# A nanobody interface with a Kordiimonas helix-turn-helix protein

## The starting complex

The starting design is a nanobody directed at a helix-turn-helix domain-containing protein from Kordiimonas sp. The structures and effects described here are all computed, not measured. Numbering runs sequentially along each chain, without an antibody scheme.

Target sequence: MDNLKRTIGQRVKLLRSARHLSQEQLAEEIGRGISSISKLERGIMMPGIDTLVLLAGALNCSLDDFVRPLEDTAMKAKGRGERAHLDQEAWAVLANLDNVELKAVISTARAISDLHKSRS

Starting nanobody: QVQLVESGGGLVQVGGSLRLSCVVSGSISGFNLLGWYRQAPGKRREMVADIFLGDKQNYAGSVKGRFTISRDNAKKTSYLQMNNVKPEDTGVYYCRLYSGRSYWGQGTQVTVSS

A model of the two together, with the target as the first chain:
Amino acid sequence: MDNLKRTIGQRVKLLRSARHLSQEQLAEEIGRGISSISKLERGIMMPGIDTLVLLAGALNCSLDDFVRPLEDTAMKAKGRGERAHLDQEAWAVLANLDNVELKAVISTARAISDLHKSRS
Amino acid sequence: QVQLVESGGGLVQVGGSLRLSCVVSGSISGFNLLGWYRQAPGKRREMVADIFLGDKQNYAGSVKGRFTISRDNAKKTSYLQMNNVKPEDTGVYYCRLYSGRSYWGQGTQVTVSS
């Protein structure tokens, strides 16, 4: 499952970067070695479920955020990655927000959605 | 609300053994880890050991082969068996439960003397 290791690694790196954490800081927060963080982000090592649970807490996300299917390689090769990149960036940014901030984002998103639906 | 209470700390001679216990009150659901951390004076709190659901164990390199973590799910208790203790094992030992978020105990002092 080389694609799964790469997906997990890319998502961890994205979420860590969104929180402005170094690999060392993330390793310290979860009680793991910096080498392990480096290897998993590069897709070299499959993290154990225990490490994924700790990462979810440290990065304020759920376990499925690490293993959620990405658009397949064929879609990326055809240049359809803009929506996929936006989705990933949105998840990373939202994971960084506190409840007050997230409620504001949801309210704005709902208003945009309602306006779109009201156009005939 | 989840609460963690450590016990079993105290004075122990170099090369001796000590067993720490951490009792969890409240509900534990889903994926979780029970762990032990320690903090020596003037140092950051560091991971000592953790255990995922009673199966997968992890240890800091400085304690591998000397310390053993275990848990009893029926008693909602984590144990840290400390064998062949060294002066550098001195510090306050904290129990940690991760279950959606981190919960910490108050800590128990372990002092290793010659």
């Amino acid at each position: 499952m080389d694609n799964l290791k790469r997906t997990i690694g890319q998502r961890v790196k994205l979420l860590r970067s969104a929180r402005h954490l170094s690999q060392e800081q993330l390793a310290e927060e979860i009680g793991r070695g910096i080498s392990s963080i480096s290897k998993l982000e590069r897709g070299i090592m499959m993290p154990g479920i225990d490490t994924l649970v700790l990462l979810a807490g440290a990065l304020n996300c759920s376990l499925d955020d690490f293993v959620r299917p990405l658009e397949d390689t064929a879609m990326k090769a055809k240049g359809r990655g803009e929506r996929a990149h936006l989705d990933q960036e949105a998840w990373a940014v939202l994971a960084n927000l506190d409840n007050v901030e997230l409620k504001a984002v949801i309210s704005t998103a709902r208003a945009i959605s309602d306006l779109h639906k009201s156009r005939s | 609300q989840v609460q963690l209470v450590e016990s079993g700390g105290g004075l122990v001679q170099v090369g001796g053994s000590l067993r720490l216990s951490c009792v969890v009150s409240g509900s534990i659901s889903g994926f979780n880890l029970l762990g032990w951390y320690r903090q020596a004076p003037g140092k950051r709190r560091e991971m000592v050991a953790d255990i995922f659901l009673g199966d997968k164990q992890n240890y800091a390199g400085s304690v591998k082969g000397r310390f053993t973590i275990s848990r009893d799910n029926a008693k909602k208790t984590s144990y840290l068996q400390m064998n062949n203790v060294k002066p550098e094992d001195t510090g306050v030992y904290y129990c940690r439960l991760y279950s959606g978020r981190s919960y910490w105990g108050q800590g128990t002092q372990v002092t290793v003397s010659s």

The binder's Phe31 and Leu33 (CDR1), Phe52 (CDR2) and Tyr98 (CDR3) cover a largely hydrophobic target surface formed by Ile49, Val53, Leu54, Gly57 and Leu63. Salt bridges join binder Arg44 to target Glu28, binder Asp50 to target Arg32, and binder Lys56 to the target's own Asp50. Binder Asn58 also meets target Arg32 and Asp50, while framework Met47 rests on target Gly31.

Each round applies replacements to the working design, the best binder so far.

## The CDR1 and CDR3 loops

Round 1 introduces F31L+G100N, and the predicted verdict for binding is improvement. In CDR1, Leu31 keeps the phenylalanine's contact with target Val53 but not Leu63. In CDR3, Asn100 grazes target Gly57, where glycine made no steady contact. Binder Arg96 gains a salt bridge to target Glu29, and binder Tyr98 shifts its hydrogen bonding from the backbone of target Gly57 to that of Leu54 and Ala58. Neither replacement can be credited alone; both enter the working design.

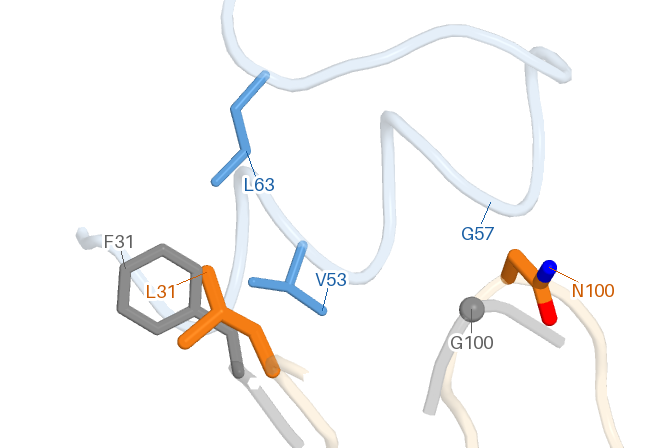
F31L+G100N near target Val53, Gly57 and Leu63, with old side chains in gray, new ones in orange and target residues in blue. These views use one predicted model apiece and draw its polar contacts as dashes; the text goes by what most predictions agree on, which may be fewer bonds.

## CDR2 and its CDR3 neighbours

The D50P+R96K variant of round 2 is predicted to engage the target far less strongly than the working design. No reliable pose emerges. Proline removes the CDR2 charge paired with target Arg32, and lysine lacks the guanidinium group with which Arg96 can reach both the side chain and backbone of target Glu29. Either could be responsible.

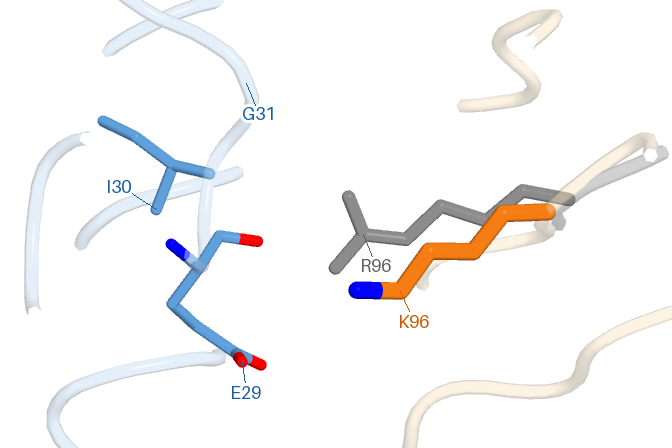
R96K overlaid on the earlier pose, beside target Glu29, Ile30 and Gly31.

In round 3, the binder carrying F52M shows a large loss of predicted affinity and cannot be placed with confidence. The CDR2 ring lay against target Ile49, Asp50 and Val53. Methionine is also hydrophobic, but probably too narrow and flexible to supply that flat surface.

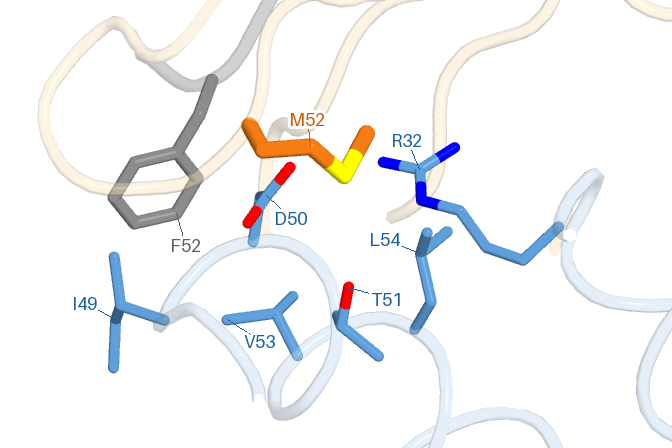
F52M overlaid on the earlier pose, near target Ile49, Asp50 and Val53.

With N58S+S99T in round 4, the computed verdict is severe impairment, and the pose is uncertain. Binder Asn58 packed against target Arg32 and hydrogen-bonded to target Asp50, which serine may be too short to do. CDR3 Ser99 only brushed target Val53 and Gly57, but its replacement may contribute too.

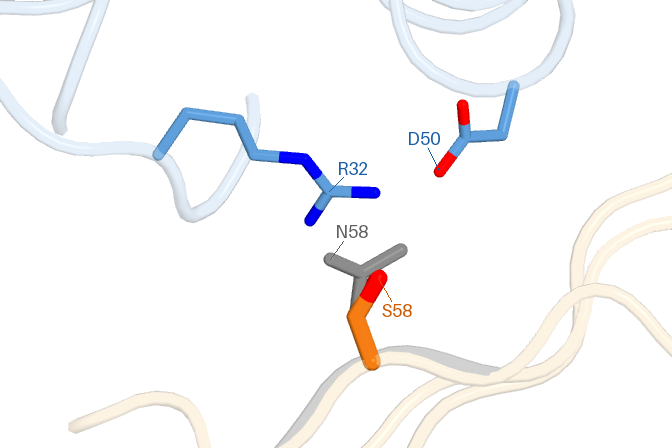
N58S overlaid on the earlier pose, beside target Arg32 and Asp50.

Round 5 tries N58D alone, which is expected to bind much less strongly. No dependable pose results. Aspartate keeps asparagine's size but loses its hydrogen-bond donor and brings negative charge near target Asp50, plausibly outweighing any attraction to target Arg32.

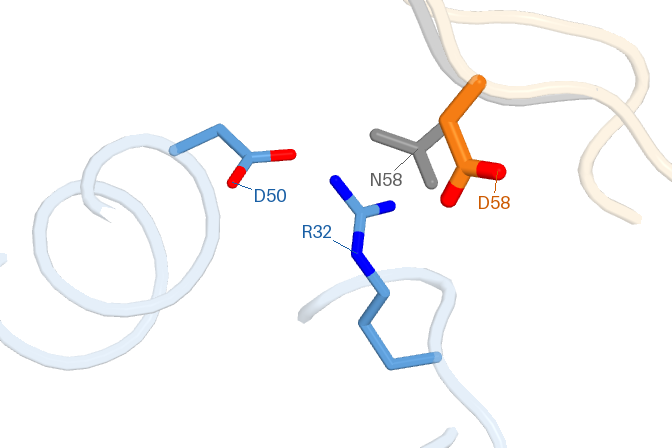
N58D overlaid on the earlier pose, beside target Arg32 and Asp50.

## CDR3 along the target backbone

R96S+N100G, in round 6, shows a loss of modelled affinity and leaves the pose unresolved. Serine cannot reproduce the salt bridge to target Glu29, while glycine gives up a light touch on target Gly57 and may loosen the loop. The two effects cannot be separated.

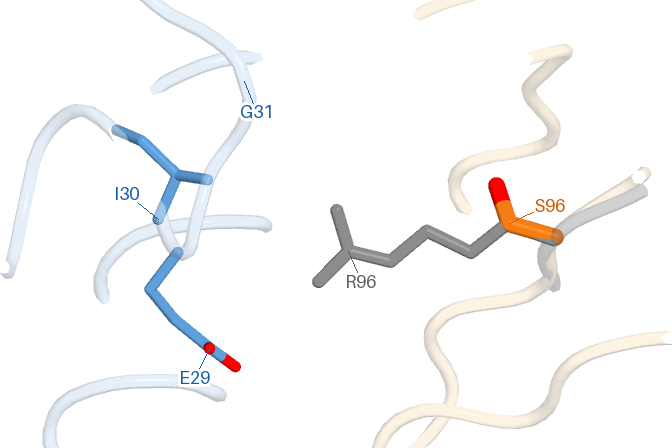
R96S overlaid on the earlier pose, beside target Glu29, Ile30 and Gly31.

When round 7 introduces Y98F, the predicted verdict is a large improvement. Removing the hydroxyl ends the hydrogen bonds to target Leu54 and Ala58, but the ring now packs on Val53 as well as Leu54 and Gly57. Binder Ser99 and Asn100 form backbone-to-backbone hydrogen bonds with target Gly57 and Cys61, respectively, and framework Tyr37 bonds to the backbone of target Glu29.

Binder Asp50 also moves clear of the like-charged target Asp50, although binder Asn58 loses its bond to that residue and binder Leu33 leaves target Val53. A nonpolar ring apparently seats better here, letting CDR3 align with the target backbone. Y98F is carried forward.

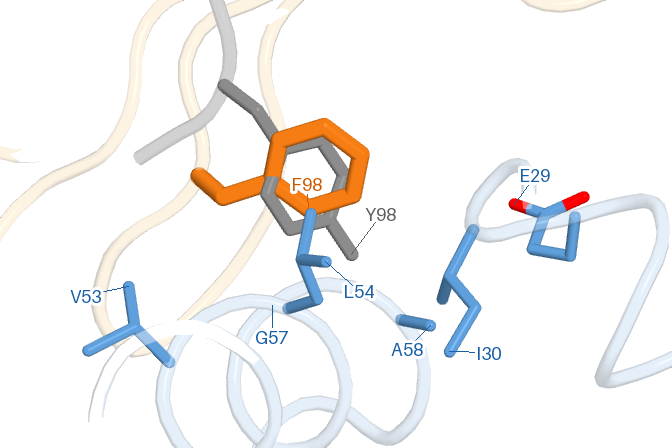
Y98F among target Val53, Leu54, Gly57 and Ala58.

Round 8's R96Q+N100V variant is predicted to engage the target far more weakly, with no trustworthy pose. Glutamine removes the charge facing target Glu29, and branched valine might disturb the backbone bond to target Cys61. Their shares of the loss are unknown.

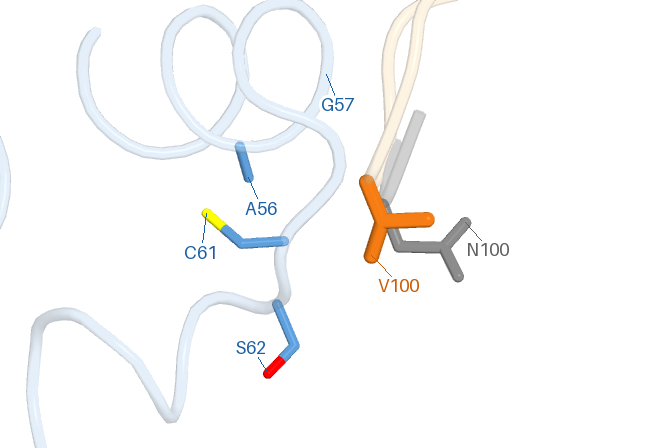
N100V overlaid on the earlier pose, near target Gly57, Cys61 and Ser62.

In round 9, S102K shows a loss of computed affinity. Lysine gains a salt bridge to target Glu29 and still packs on Gly57, while binder Tyr37 adds bonds to the backbone of target Ile30 and Gly31. However, the backbone hydrogen bond from Ser102 to target Gly57 disappears, suggesting that the loop's alignment matters more than an extra charge pair.

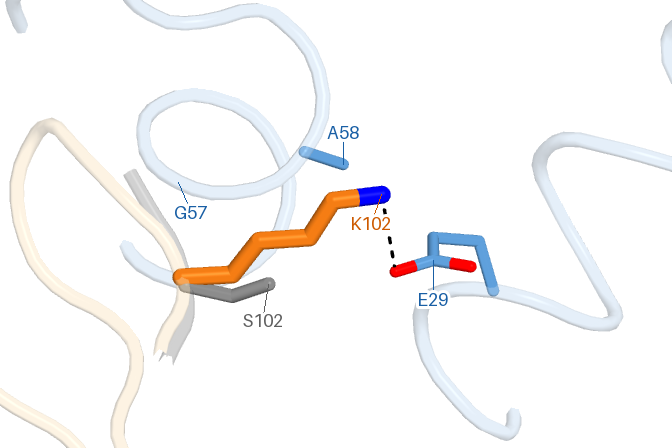
S102K near target Glu29, Gly57 and Ala58, with the old binder overlaid on the new pose.

## The CDR1 and CDR2 face

If D50H is introduced, as in round 10, the predicted verdict is severe impairment, without a convincing pose. Histidine is bulkier and lacks the negative charge that paired with target Arg32. Together with the earlier proline variant, this points to a need for that salt bridge.

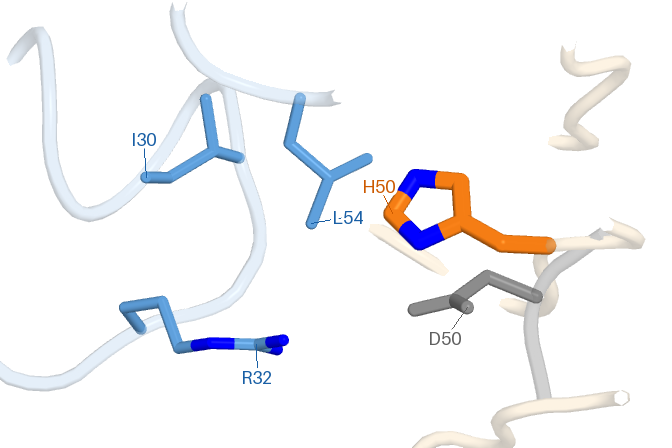
D50H near target Ile30, Arg32 and Leu54.

The L31F+R101L variant of round 11 is modelled as binding much less strongly. Phe31 packs on target Ile49, which leucine only skimmed, and CDR3 Leu101 packs on target Asn60, which arginine touched lightly. Yet binder Asn100 and Ser102 lose their backbone bonds to target Cys61 and Gly57. The added packing apparently cannot compensate, whichever replacement is responsible.

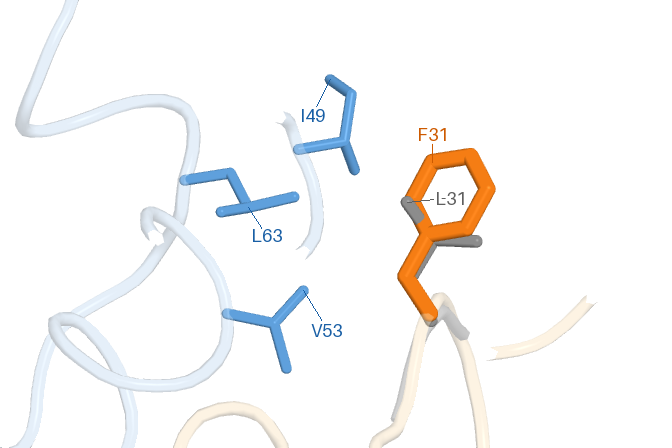
L31F near target Ile49, Val53 and Leu63.

In round 12, L31I+F52R shows a steep loss of predicted affinity and no settled pose. Leu31 had only marginal contacts, whereas Phe52 covered target Ile49 and Asp50. Arginine might pair with the aspartate but sacrifices the ring, making it the likelier cause, in line with F52M.

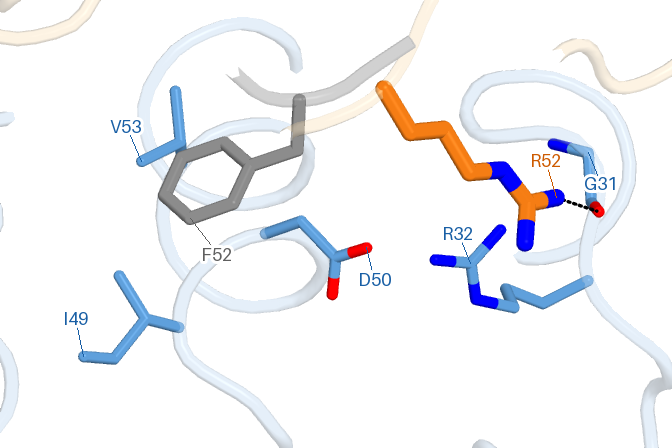
F52R near target Arg32, Ile49, Asp50 and Val53.

For L33N+N58V in round 13, the computed verdict is again severe impairment, with the binder's placement uncertain. Asparagine puts a polar group where leucine met target Leu54, and valine puts a nonpolar one beside target Arg32. Either mismatch could account for the result.

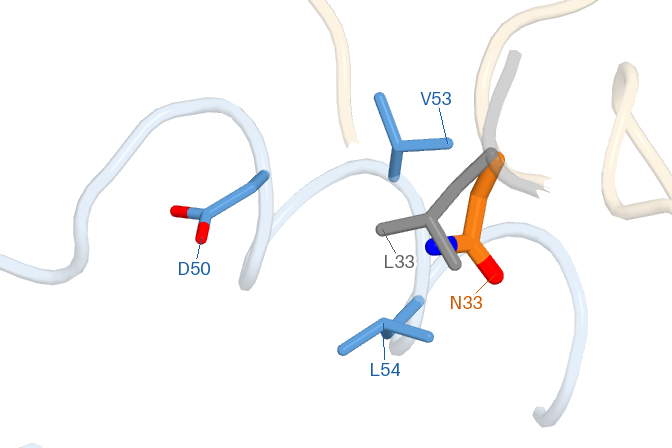
L33N overlaid on the earlier pose, near target Asp50, Val53 and Leu54.

Round 14's L33V variant is predicted to engage the target more strongly. Valine retains target Leu54 and recovers Val53, while binder Leu31 now packs on target Ile49. The shorter hydrophobic side chain seems to let CDR1 settle closer. L33V joins the working design.

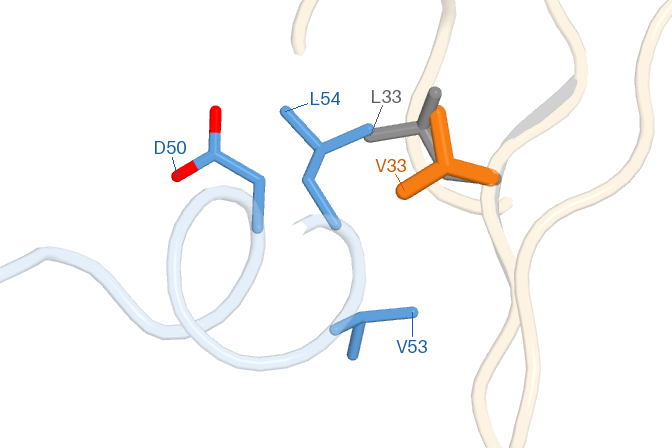
L33V near target Asp50, Val53 and Leu54.

G54T, in round 15, shows essentially no change in predicted affinity. Neither glycine nor threonine makes steady target contact from this CDR2 position, which probably explains the tolerance. The working design keeps glycine.

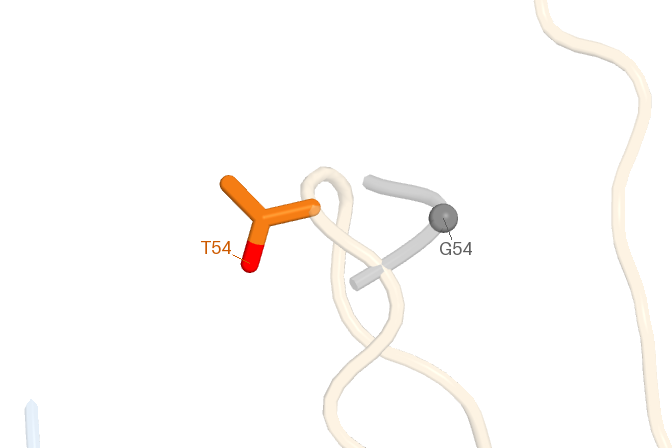
G54T, with no target residue close enough to be drawn.

## CDR3 and the interface rim

With R96Y in round 16, the predicted verdict is a large impairment, and no credible pose is found. Tyrosine cannot replicate arginine's salt bridge to target Glu29 and may lose the backbone hydrogen bond too. This isolated replacement suggests that losing Arg96 also contributed in the earlier pairs.

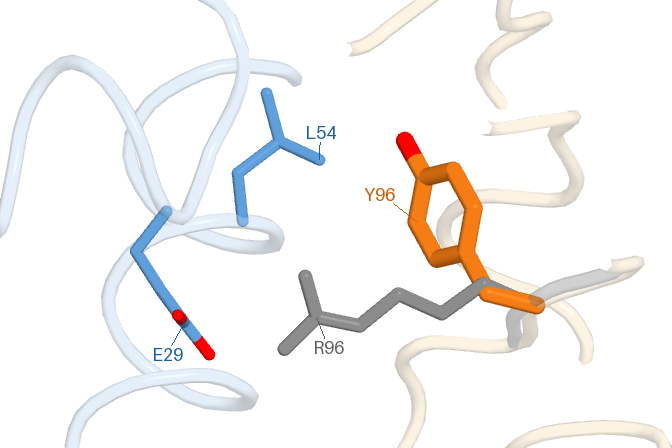
R96Y overlaid on the earlier pose, near target Glu29 and Leu54.

The N100M variant of round 17 is expected to bind less strongly. Methionine preserves the backbone bond to target Cys61 and adds packing on target Ser62, so the contacts do not explain the decline.

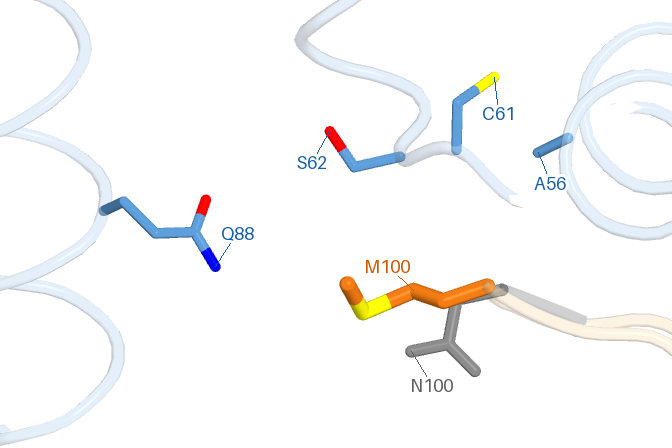
N100M near target Ala56, Cys61, Ser62 and Gln88.

In round 18, K56S+R101G shows a large loss of modelled affinity. Ser56 only grazes target Asp50, forfeiting lysine's packing and salt bridge. Gly101 remains in light contact around target Asn60, but binder Ser99, Asn100 and Ser102 lose their backbone bonds to the target. Arg101 may support the loop's shape, though it is never replaced alone.

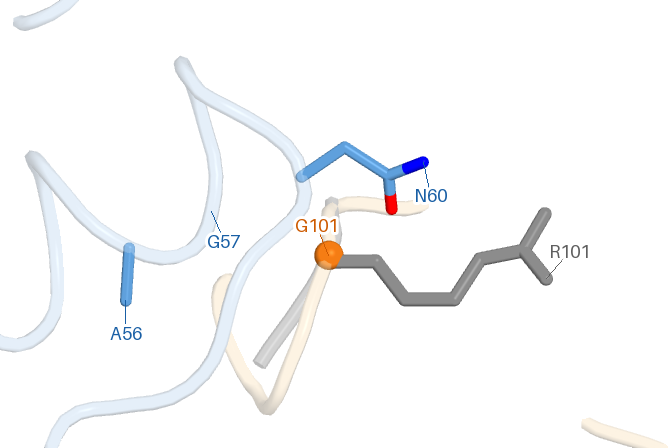
R101G near target Ala56, Gly57 and Asn60, with the old binder overlaid on the new pose.

When round 19 introduces L31I, the predicted verdict is little or no change. Isoleucine trades leucine's packing on target Ile49 for glancing contact with Val53 and Leu63, suggesting that either aliphatic shape fits. Leu31 stays.

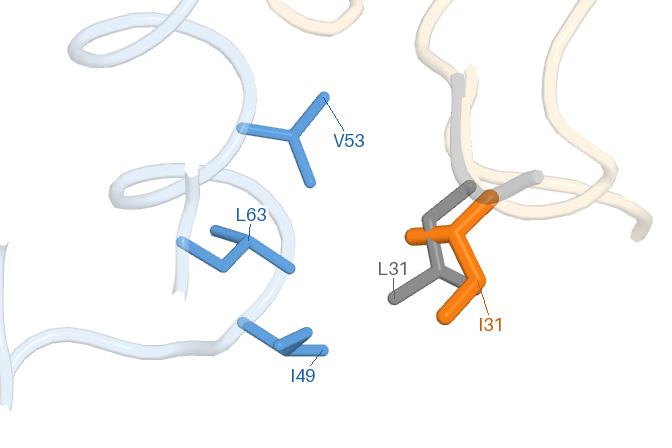
L31I near target Ile49, Val53 and Leu63.

## The assembled interface

The best design, reached in round 14, carries F31L+L33V+Y98F+G100N. It has a confidently modelled interface and is predicted to bind far better than the start.

Final nanobody: QVQLVESGGGLVQVGGSLRLSCVVSGSISGLNVLGWYRQAPGKRREMVADIFLGDKQNYAGSVKGRFTISRDNAKKTSYLQMNNVKPEDTGVYYCRLFSNRSYWGQGTQVTVSS

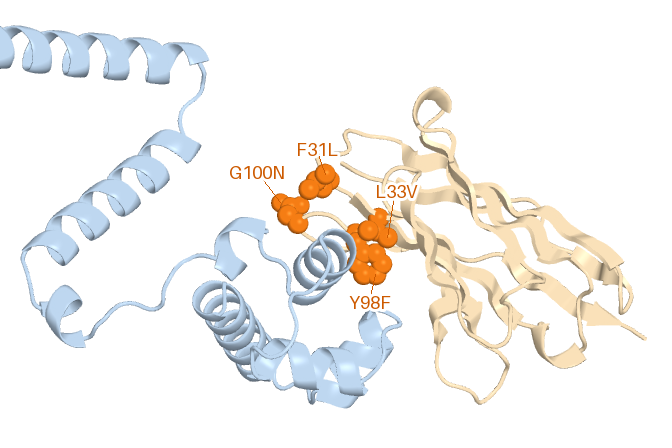
The final complex, with the target in pale blue, the binder in pale orange and side chains that differ from the start as orange spheres.

Over target Ile49, Val53 and Leu54, the predictions favor closely fitted nonpolar side chains on the binder: phenylalanine at 52 and 98, valine at 33, and leucine or isoleucine at 31. Around this patch they favor complementary charges, with binder Asp50 facing target Arg32, Arg96 facing target Glu29 and, less directly tested, Lys56 facing target Asp50. Binder position 58 appears to need a neutral amide. The binder's Arg44, Met47 and Tyr37 also contact the target but are never varied.

The predictions further favor a CDR3 whose backbone pairs with target Gly57 and Cys61, as it does with Ser99, Asn100, Arg101 and Ser102 in place. They argue against a hydroxyl on the binder's ring at 98, an acid at 58, losing the ring at 52 or the charges at 50 and 96, and gaining side-chain contacts at the expense of that backbone pairing.